Engineer: The target is a DUF3906 domain-containing protein from Bacillaceae: MNTYRIQMNCGQIAYLCDFFSQYEDEQIQTVLLSANRVQAVFEAKTPLDIEEAVKHLKQVFQLSKFGPGLYFTIKNM

The starting antibody Fv, with its heavy (HC) and light (LC) chains each numbered sequentially, is: VH: EVQLVQSGAEVKKPGASVKVSCKASGYTFIFSFIYWVRQAPGQGLEWIGEIFPLNRSTNFNEKFKSRATLTVDTSTSTAYLELSSLRSEDTAVYYCARDSALHYWGQGTLVTVSS VL: DIQMTQSPSSLSASVGDRVTITCKASQNVYNGLAWFQQKPGKAPKGLIRSATYLESGVPSRFSGSGSGTDFTLTISSLQPEDFATYYCQQDDGLSITFGQGTKVEIK

Co-folded model of the target and the binder:
Amino acid sequence: MNTYRIQMNCGQIAYLCDFFSQYEDEQIQTVLLSANRVQAVFEAKTPLDIEEAVKHLKQVFQLSKFGPGLYFTIKNM
Amino acid sequence: EVQLVQSGAEVKKPGASVKVSCKASGYTFIFSFIYWVRQAPGQGLEWIGEIFPLNRSTNFNEKFKSRATLTVDTSTSTAYLELSSLRSEDTAVYYCARDSALHYWGQGTLVTVSS
Amino acid sequence: DIQMTQSPSSLSASVGDRVTITCKASQNVYNGLAWFQQKPGKAPKGLIRSATYLESGVPSRFSGSGSGTDFTLTISSLQPEDFATYYCQQDDGLSITFGQGTKVEIK
């Protein structure tokens, strides 16, 4: 089990905050640590390595009802 | 169910201050922005600012930055807008709102500034 | 500061008409544009986010289009309950600005 600090950026960051603040699925769990108008930082707990974890987070958000129409980035800190 | 319940109407004199409360329920208060928007009688919507309760990060419309203060009390899940040095043109309905799409709005608080 | 200009400021239309409201931004806001409906004495209600994405529970007669600086809200067949004032709202990640509003009156 790995623990990562994940930075997300978006001009409408509130959508990512609403989705990832206490998110959990079979692969990953995230908790929101901080946010401002364009950036949020999360703690992610997952058996995935960092590259797979980031890919997974991007995928689940893009497939959610929030993802379409948003420009966002997700990266390891 | 998400609810935002605001404090009652206020009547103030020019030069005074007003503090409007917004009590939130039905969601985890600290994980969502609270936005403040006002509407003068017969006029359009005007964004004042927002606060993120978890870390108290704020952002303001420059027009209000010198007179507006946004705070939260996380123990009561309540957000506050304080506006100082009131003028007659500050007469408006003040709304709090929550969510990325501004989906949930309080009922509004009428603030009347008159001599 | 980004200025949002709506056209027209008001209009009157009959039930069943196609209504088009436009919103122009003073600079590129990409697709960071939302549309709100407000009825007298009520708080605003979100209709469309990200220029084209309909909010949950909003009737399909409402649609949005555009990107960059020029945006349009369309009501394909106006209903009596659509009497309201409509606002566009930009969020470029730095600030939030509303258009001045378009009042739609039913004949």
């Amino acid at each position: 089990m790995n623990t990562y600090r994940i930075q997300m950026n978006c001009g409408q960051i509130a959508y990512l905050c609403d989705f990832f603040s206490q998110y959990e699925d079979e692969q990953i769990q995230t908790v929101l640590l901080s946010a401002n108008r364009v950036q949020a930082v999360f703690e992610a707990k997952t058996p995935l390595d960092i590259e797979e974890a980031v890919k997974h987070l991007k995928q689940v958000f893009q497939l959610s009802k929030f993802g379409p129409g948003l420009y966002f980035t997700i990266k390891n800190m | 169910e998400v609810q935002l319940v605001q404090s009652g109407a206020e009547v103030k004199k020019p030069g005074a201050s007003v503090k409007v409360s917004c009590k939130a329920s039905g969601y985890t208060f600290i994980f969502s922005f609270i936005y403040w928007v006002r509407q003068a009688p017969g006029q359009g919507l005007e964004w004042i600012g927002e606060i993120f309760p978890l870390n108290r990060s704020t952002n303001f419309n420059e027009k209000f930055k010198s007179r507006a203060t946004l705070t939260v009390d996380t123990s009561t899940s309540t957000a506050y807008l304080e506006l100082s040095s009131l003028r007659s043109e500050d007469t408006a309905v003040y709304y709090c709102a929550r969510d990325s799409a501004l989906h949930y709005w309080g009922q509004g608080t009428l603030v009347t500034v008159s001599s | 500061d980004i200025q949002m200009t709506q056209s027209p400021s008001s209009l009157s239309a009959s039930v069943g008409d196609r209504v088009t409201i436009t919103c122009k931004a003073s600079q590129n806001v990409y697709n960071g544009l939302a549309w709100f409906q407000q009825k007298p004495g009520k708080a605003p209600k979100g209709l469309i986010r990200s220029a084209t994405y309909l909010e949950s529970g909003v009737p399909s007669r409402f649609s949005g289009s555009g990107s960059g600086t020029d945006f349009t809200l369309t009501i394909s067949s106006l209903q009596p309950e659509d009497f309201a004032t409509y606002y566009c709202q930009q969020d470029d990640g730095l600030s939030i600005t509303f258009g001045q509003g378009t009042k739609v009156e039913i004949k």

Analyst: All structures and binding changes here are computed predictions, not observations.

Engineer: The first trial swaps LC leucine 94 to glycine in CDR-L3, where the backbone hydrogen-bonds to target Arg37. Would this variant outcompete the starting design?

Analyst: No, it is predicted to lose. That bond survives and the LC Ser95 backbone gains one to Arg37, so the contacts don't explain the loss.

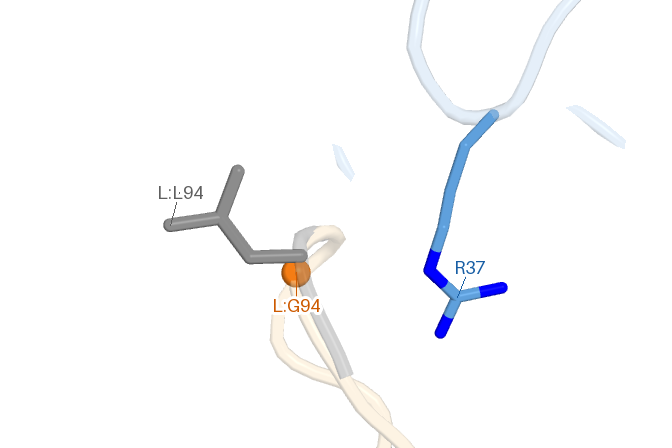
LC leucine 94 to glycine near target Arg37, with the old residue gray, the new orange and the target blue. Only one of the repeated predictions is pictured each time, with dashes for its possible hydrogen bonds; only those that persist from model to model count as bonds in the text.

Engineer: HC Ala101 grazes target Tyr15, and LC Asn31 hydrogen-bonds to target Gly69's backbone. True or false: HC alanine 101 to asparagine plus LC asparagine 31 to arginine changes binding very little.

Analyst: False; predicted binding deteriorates sharply, leaving no reliable pose. Either larger side chain might crowd the interface, but their effects can't be separated.

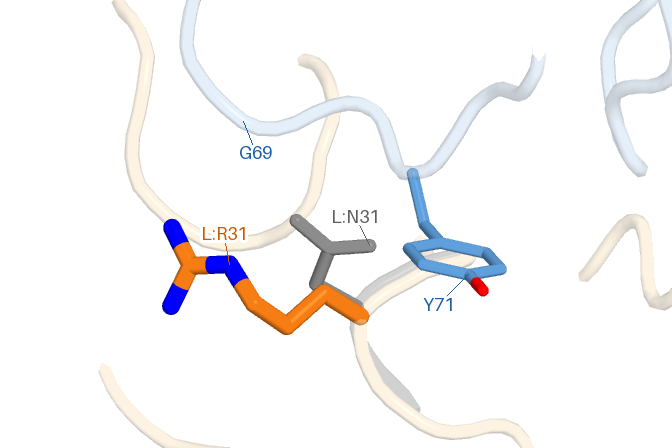
LC asparagine 31 to arginine near target Gly69 and Tyr71.

Engineer: LC Ile96 rests against target Arg37. Does isoleucine 96 to threonine make the association less stable?

Analyst: Yes, far less stable in the model, with no trustworthy placement. Smaller, polar threonine may fail to support the arginine's hydrocarbon stem.

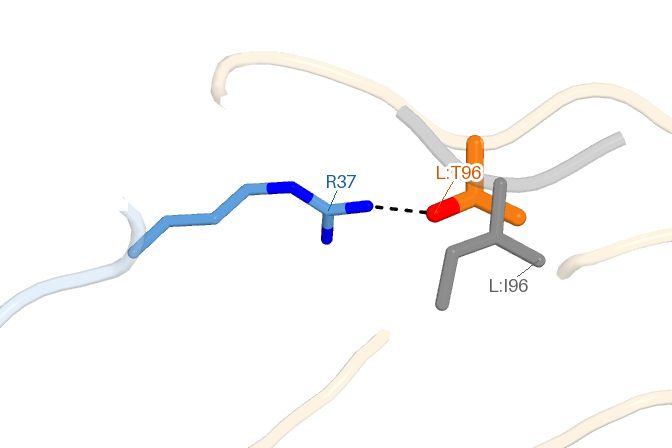
LC isoleucine 96 to threonine beside target Arg37.

Engineer: LC Gly32, in CDR-L1, just reaches target Gln12. Is glycine 32 to alanine enhancing, neutral or detrimental for affinity?

Analyst: Enhancing, by prediction, so this becomes the incumbent. The contact stays marginal and doesn't explain the gain; perhaps alanine steadies the loop.

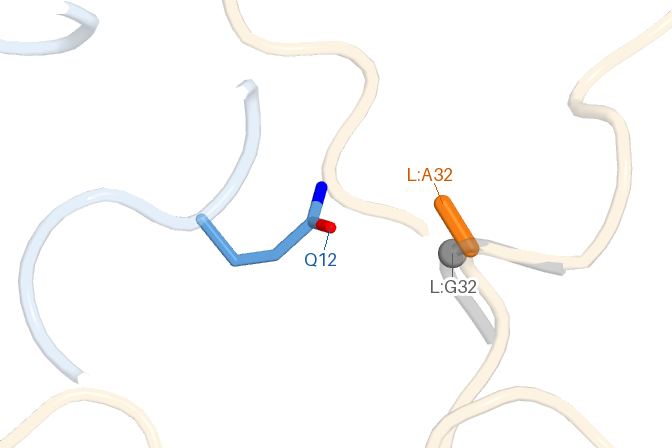
LC glycine 32 to alanine beside target Gln12.

Engineer: HC Phe33, in CDR-H1, lies against target Ile13, Ala14 and Asn36. Does phenylalanine 33 to leucine give tighter binding than the incumbent's?

Analyst: No, predicted binding is much weaker, and no dependable pose emerges. Leucine probably cannot cover the surface that the flat ring spans.

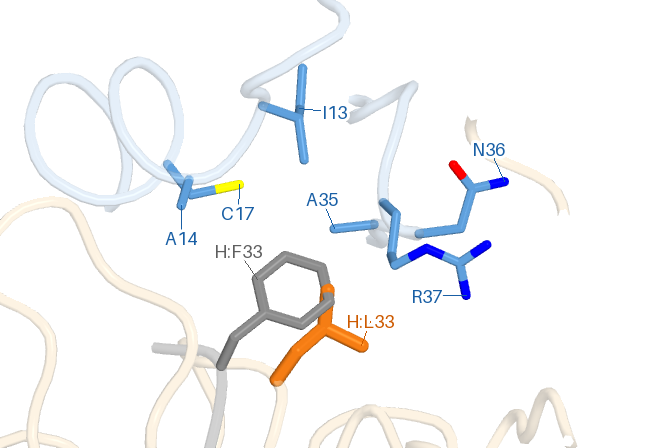
HC phenylalanine 33 to leucine among target Ile13, Ala14 and Asn36.

Engineer: HC Leu54, in CDR-H2, meets target Leu33. Does leucine 54 to isoleucine push affinity up or down?

Analyst: Far down, the model suggests, with no credible bound arrangement. Isoleucine is similarly greasy but branches nearer the backbone, which may fit poorly against this target strand.

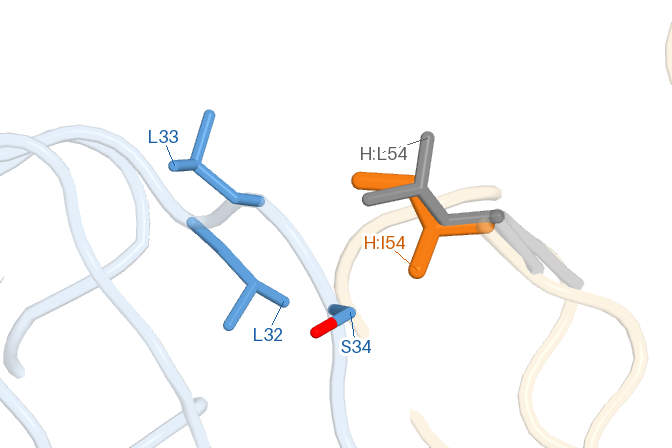
HC leucine 54 to isoleucine near target Leu32, Leu33 and Ser34.

Engineer: HC Glu50 forms a salt bridge with target Arg37, while HC Phe52 contacts target Leu32 and Ala35. Would glutamate 50 to aspartate plus phenylalanine 52 to leucine outcompete the incumbent?

Analyst: Yes, it is predicted to, and both swaps carry forward. Asp50 keeps the bridge and also nestles against Arg37, while Leu52 retains only Ala35. HC Phe33 now reaches Arg37, and HC Ser57 and LC Gly93 gain hydrogen bonds to the target backbone at Ala35 and Gly11, respectively. Smaller side chains may allow closer seating, though neither swap can be credited alone.

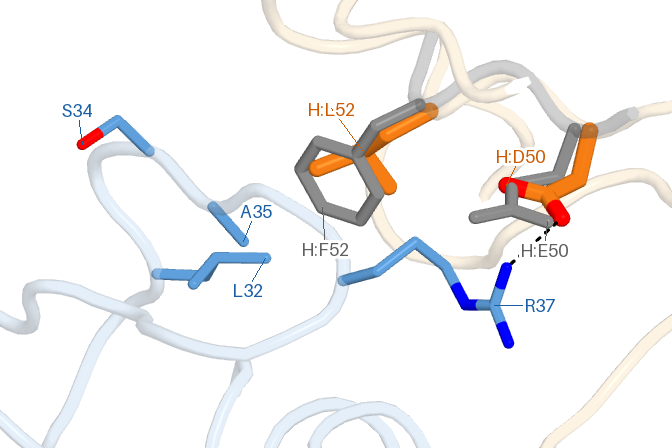
HC glutamate 50 to aspartate and phenylalanine 52 to leucine near target Leu32, Ala35 and Arg37.

Engineer: HC Asn55 touches target Ser34 and hydrogen-bonds to target Ala35's backbone. True or false: asparagine 55 to histidine changes binding very little.

Analyst: False; modelled binding deteriorates. Histidine keeps both contacts, but HC Phe33 loses target Arg37, so the bulkier ring may shift the fit.

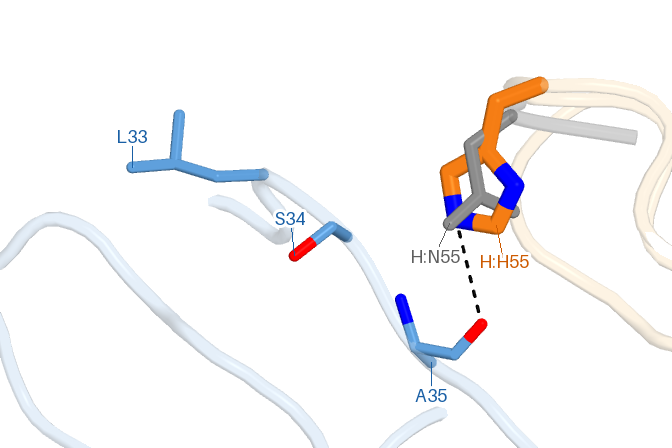
HC asparagine 55 to histidine beside target Ser34 and Ala35.

Engineer: HC Leu54 now contacts target Leu32 and Leu33, and HC Ser57 bonds to target Ala35's backbone. Does leucine 54 to valine plus serine 57 to asparagine destabilize the association?

Analyst: Yes, computed stability falls. Val54 reaches only Leu32, and Asn57 trades the hydrogen bond for packing against target Ala35 and Asn36. HC Phe33 and Asp50 also lose packing against target Arg37. Valine's early branching, like isoleucine's, may contribute, but neither swap is isolated.

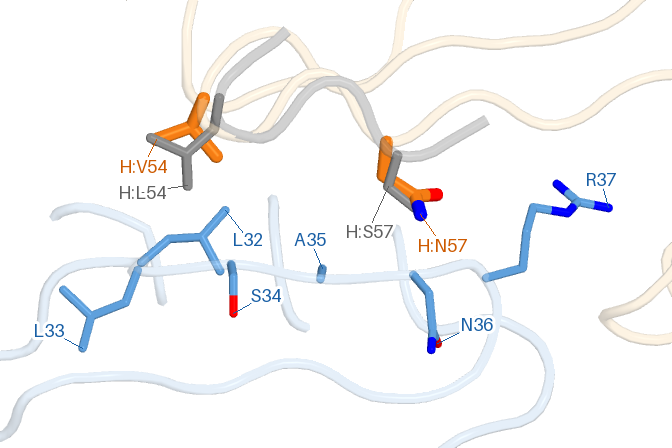
HC leucine 54 to valine and serine 57 to asparagine along target Leu32 through Arg37.

Engineer: Back to HC Asn55, against target Ser34 and Ala35. How would you classify asparagine 55 to serine: enhancing, neutral or detrimental?

Analyst: Detrimental to predicted affinity. Serine merely brushes Ala35, and LC Ile96 loses its packing with target Arg37. Serine seems too short to make asparagine's hydrogen bond.

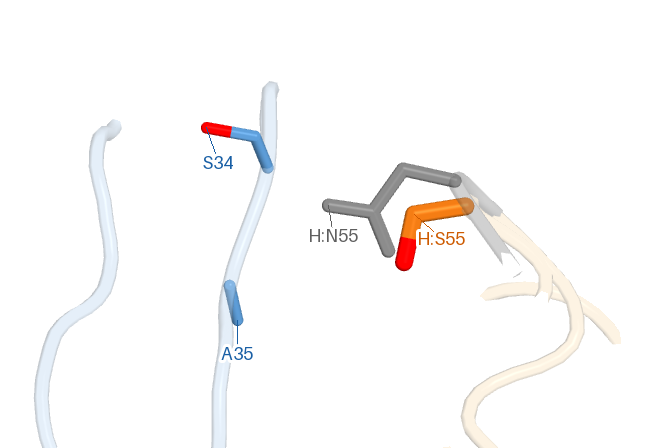
HC asparagine 55 to serine near target Ser34 and Ala35.

Engineer: HC Asp99, in CDR-H3, sits close to target Asp18. Does the aspartate 99 to glycine variant bind more tightly than the incumbent?

Analyst: Yes, more tightly in the model, and it becomes the incumbent. Glycine scarcely contacts Asp18, so the gain likely comes from removing repulsion between negative charges.

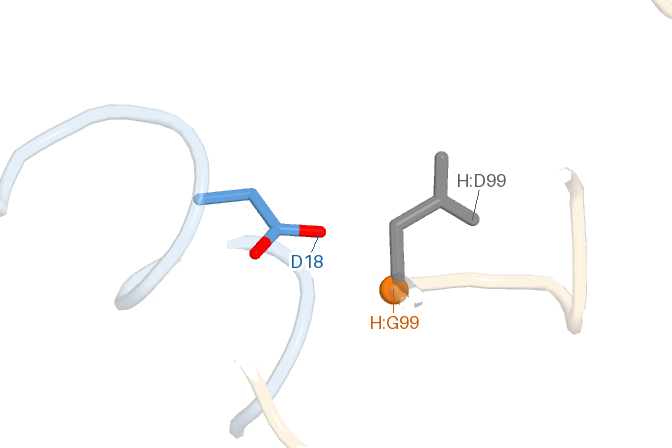
HC aspartate 99 to glycine beside target Asp18.

Engineer: HC Phe31 covers target Ser21, Gln22, Val31 and Leu32. In your view, does phenylalanine 31 to isoleucine move affinity up or down?

Analyst: Down, by prediction. Isoleucine loses Val31 while keeping the others, suggesting that this patch suits the ring's longer reach.

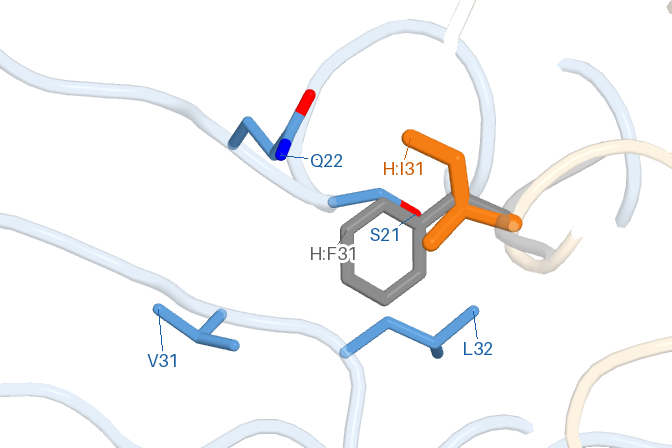
HC phenylalanine 31 to isoleucine among target Ser21, Gln22, Val31 and Leu32.

Engineer: HC Asp50 pairs with and presses against target Arg37, and HC Leu52 touches target Ala35. Would reverting both, aspartate 50 to glutamate and leucine 52 to phenylalanine, outcompete the incumbent?

Analyst: No, it is expected to lose. Phe52 adds target Cys17 and Leu32, but Glu50 keeps only the salt bridge. HC Thr28, Phe31 and Phe33 lose packing with target Gln22, Val31 and Arg37, respectively. The larger pair apparently gains local contact at CDR-H1's expense.

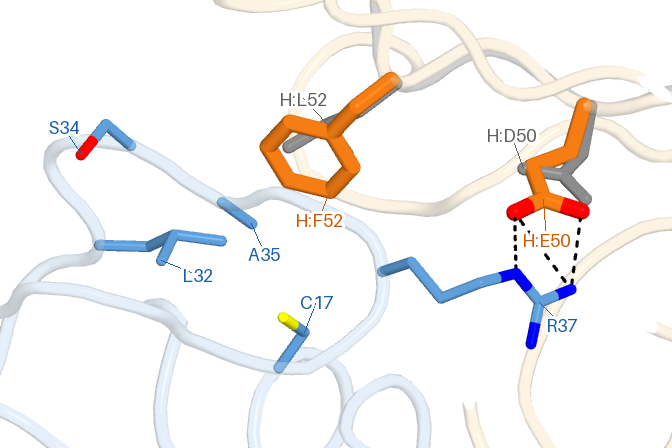
HC aspartate 50 to glutamate and leucine 52 to phenylalanine near target Cys17, Leu32, Ala35 and Arg37.

Engineer: HC Ser57 hydrogen-bonds to target Ala35's backbone. True or false: serine 57 to proline changes binding very little.

Analyst: True in the prediction, so serine stays. Proline gives up the bond but leans on target Asn36, which may compensate.

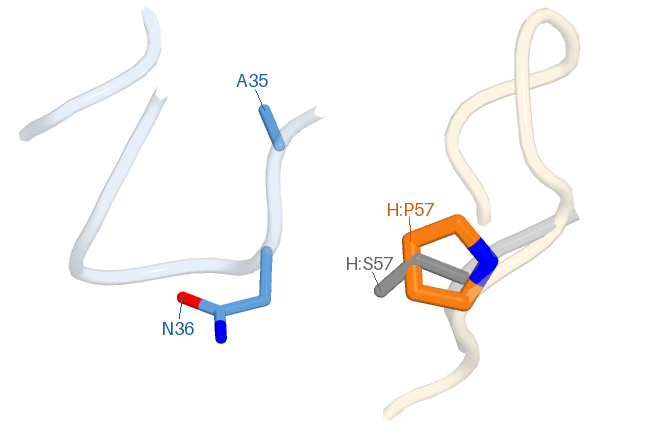
HC serine 57 to proline beside target Ala35 and Asn36.

Engineer: LC Ser50, in CDR-L2, sits against target Gly69. Does serine 50 to lysine make the association less stable?

Analyst: Yes, predicted stability drops. Lysine reaches target Tyr15 and Leu70 and bonds to the backbone of target Phe66 and Pro68. However, HC Ala101 loses Tyr15, and hydrogen bonds vanish from HC Ser32 to target Asp18 and from LC Arg49 to target Lys65. The long side chain may disrupt more than it adds.

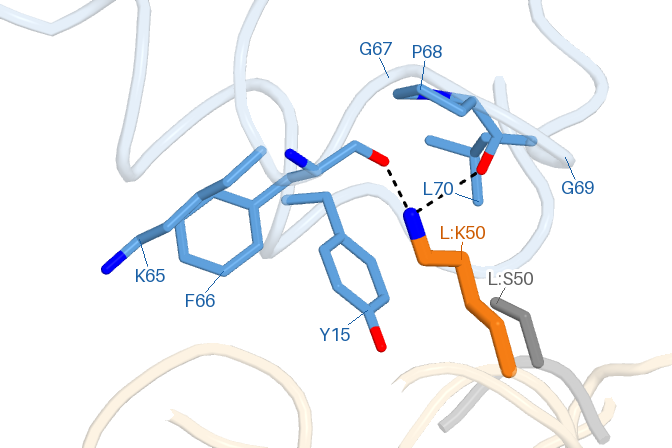
LC serine 50 to lysine near target Tyr15 and Lys65 through Leu70.

Engineer: LC Ser95 skims target Arg37. Is serine 95 to threonine enhancing, neutral or detrimental?

Analyst: Neutral for computed affinity, so the incumbent stands. Threonine's contact is just as faint, and its extra methyl probably finds little to grip.

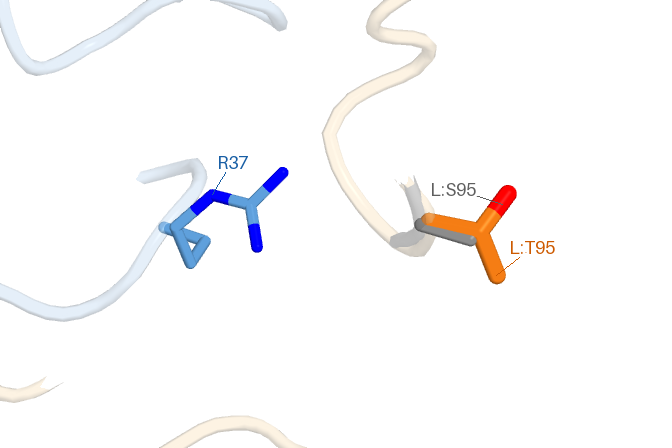
LC serine 95 to threonine near target Arg37.

Engineer: In the incumbent, LC Leu94 hardly contacts target Arg37. Does leucine 94 to glycine tighten binding in this setting?

Analyst: No, predicted binding is about as tight, and leucine stays. Glycine also only grazes Arg37, while HC Phe31 loses target Val31. The earlier penalty for this swap seems to depend on the surrounding design.

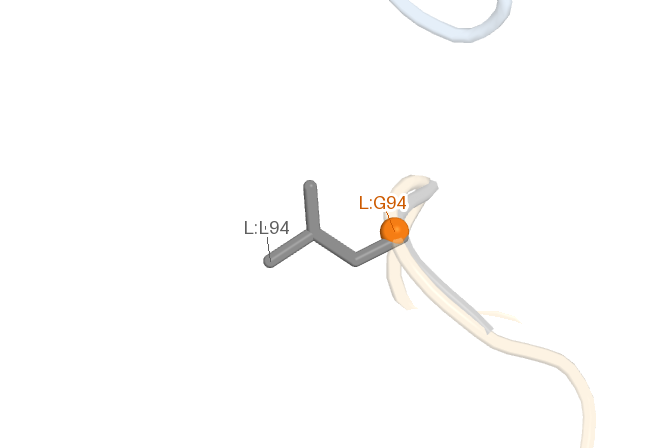
LC leucine 94 to glycine, with no target residue close enough to show.

Engineer: LC Tyr53 lies over target Pro68 and Gly69. Does tyrosine 53 to isoleucine push affinity up or down?

Analyst: Neither direction, the model suggests, so tyrosine remains. Isoleucine keeps only Pro68, and HC Phe31 loses target Val31. Nonpolar contact with the proline may be enough here.

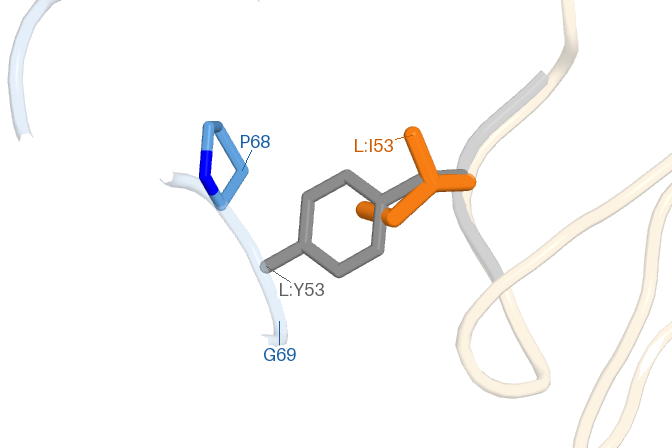
LC tyrosine 53 to isoleucine beside target Pro68 and Gly69.

Engineer: Which design comes out best overall?

Analyst: The one combining LC glycine 32 to alanine with HC glutamate 50 to aspartate, phenylalanine 52 to leucine and aspartate 99 to glycine. It is predicted to bind far better than the start, with a confidently modelled interface: VH: EVQLVQSGAEVKKPGASVKVSCKASGYTFIFSFIYWVRQAPGQGLEWIGDILPLNRSTNFNEKFKSRATLTVDTSTSTAYLELSSLRSEDTAVYYCARGSALHYWGQGTLVTVSS VL: DIQMTQSPSSLSASVGDRVTITCKASQNVYNALAWFQQKPGKAPKGLIRSATYLESGVPSRFSGSGSGTDFTLTISSLQPEDFATYYCQQDDGLSITFGQGTKVEIK

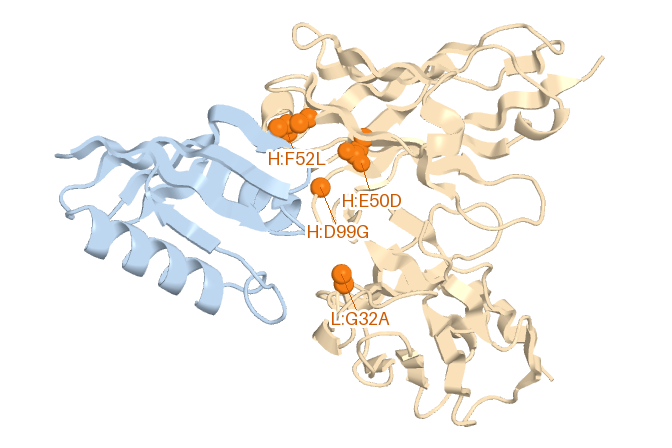
The whole final complex, with the target pale blue, the binder pale orange and the changed side chains as orange spheres.

Engineer: What does this target want from a binder?

Analyst: The predictions favor surrounding target Arg37 with acidic HC Asp50 and LC Asp91 and nonpolar HC Phe33 and LC Ile96. They prefer aromatic rings at HC 31 and 33, and the compact pairing of HC Asp50 with Leu52. Along the target strand from Leu32 to Ala35, they favor leucine's shape at HC 54 and asparagine's size and hydrogen bond at HC 55. Alanine is preferred to glycine at LC 32.

They argue against a negative charge at HC 99 beside target Asp18, early branching at HC 54 and a long lysine at LC 50. Proline at HC 57, isoleucine at LC 53 and threonine at LC 95 appear tolerated but bring no predicted gain.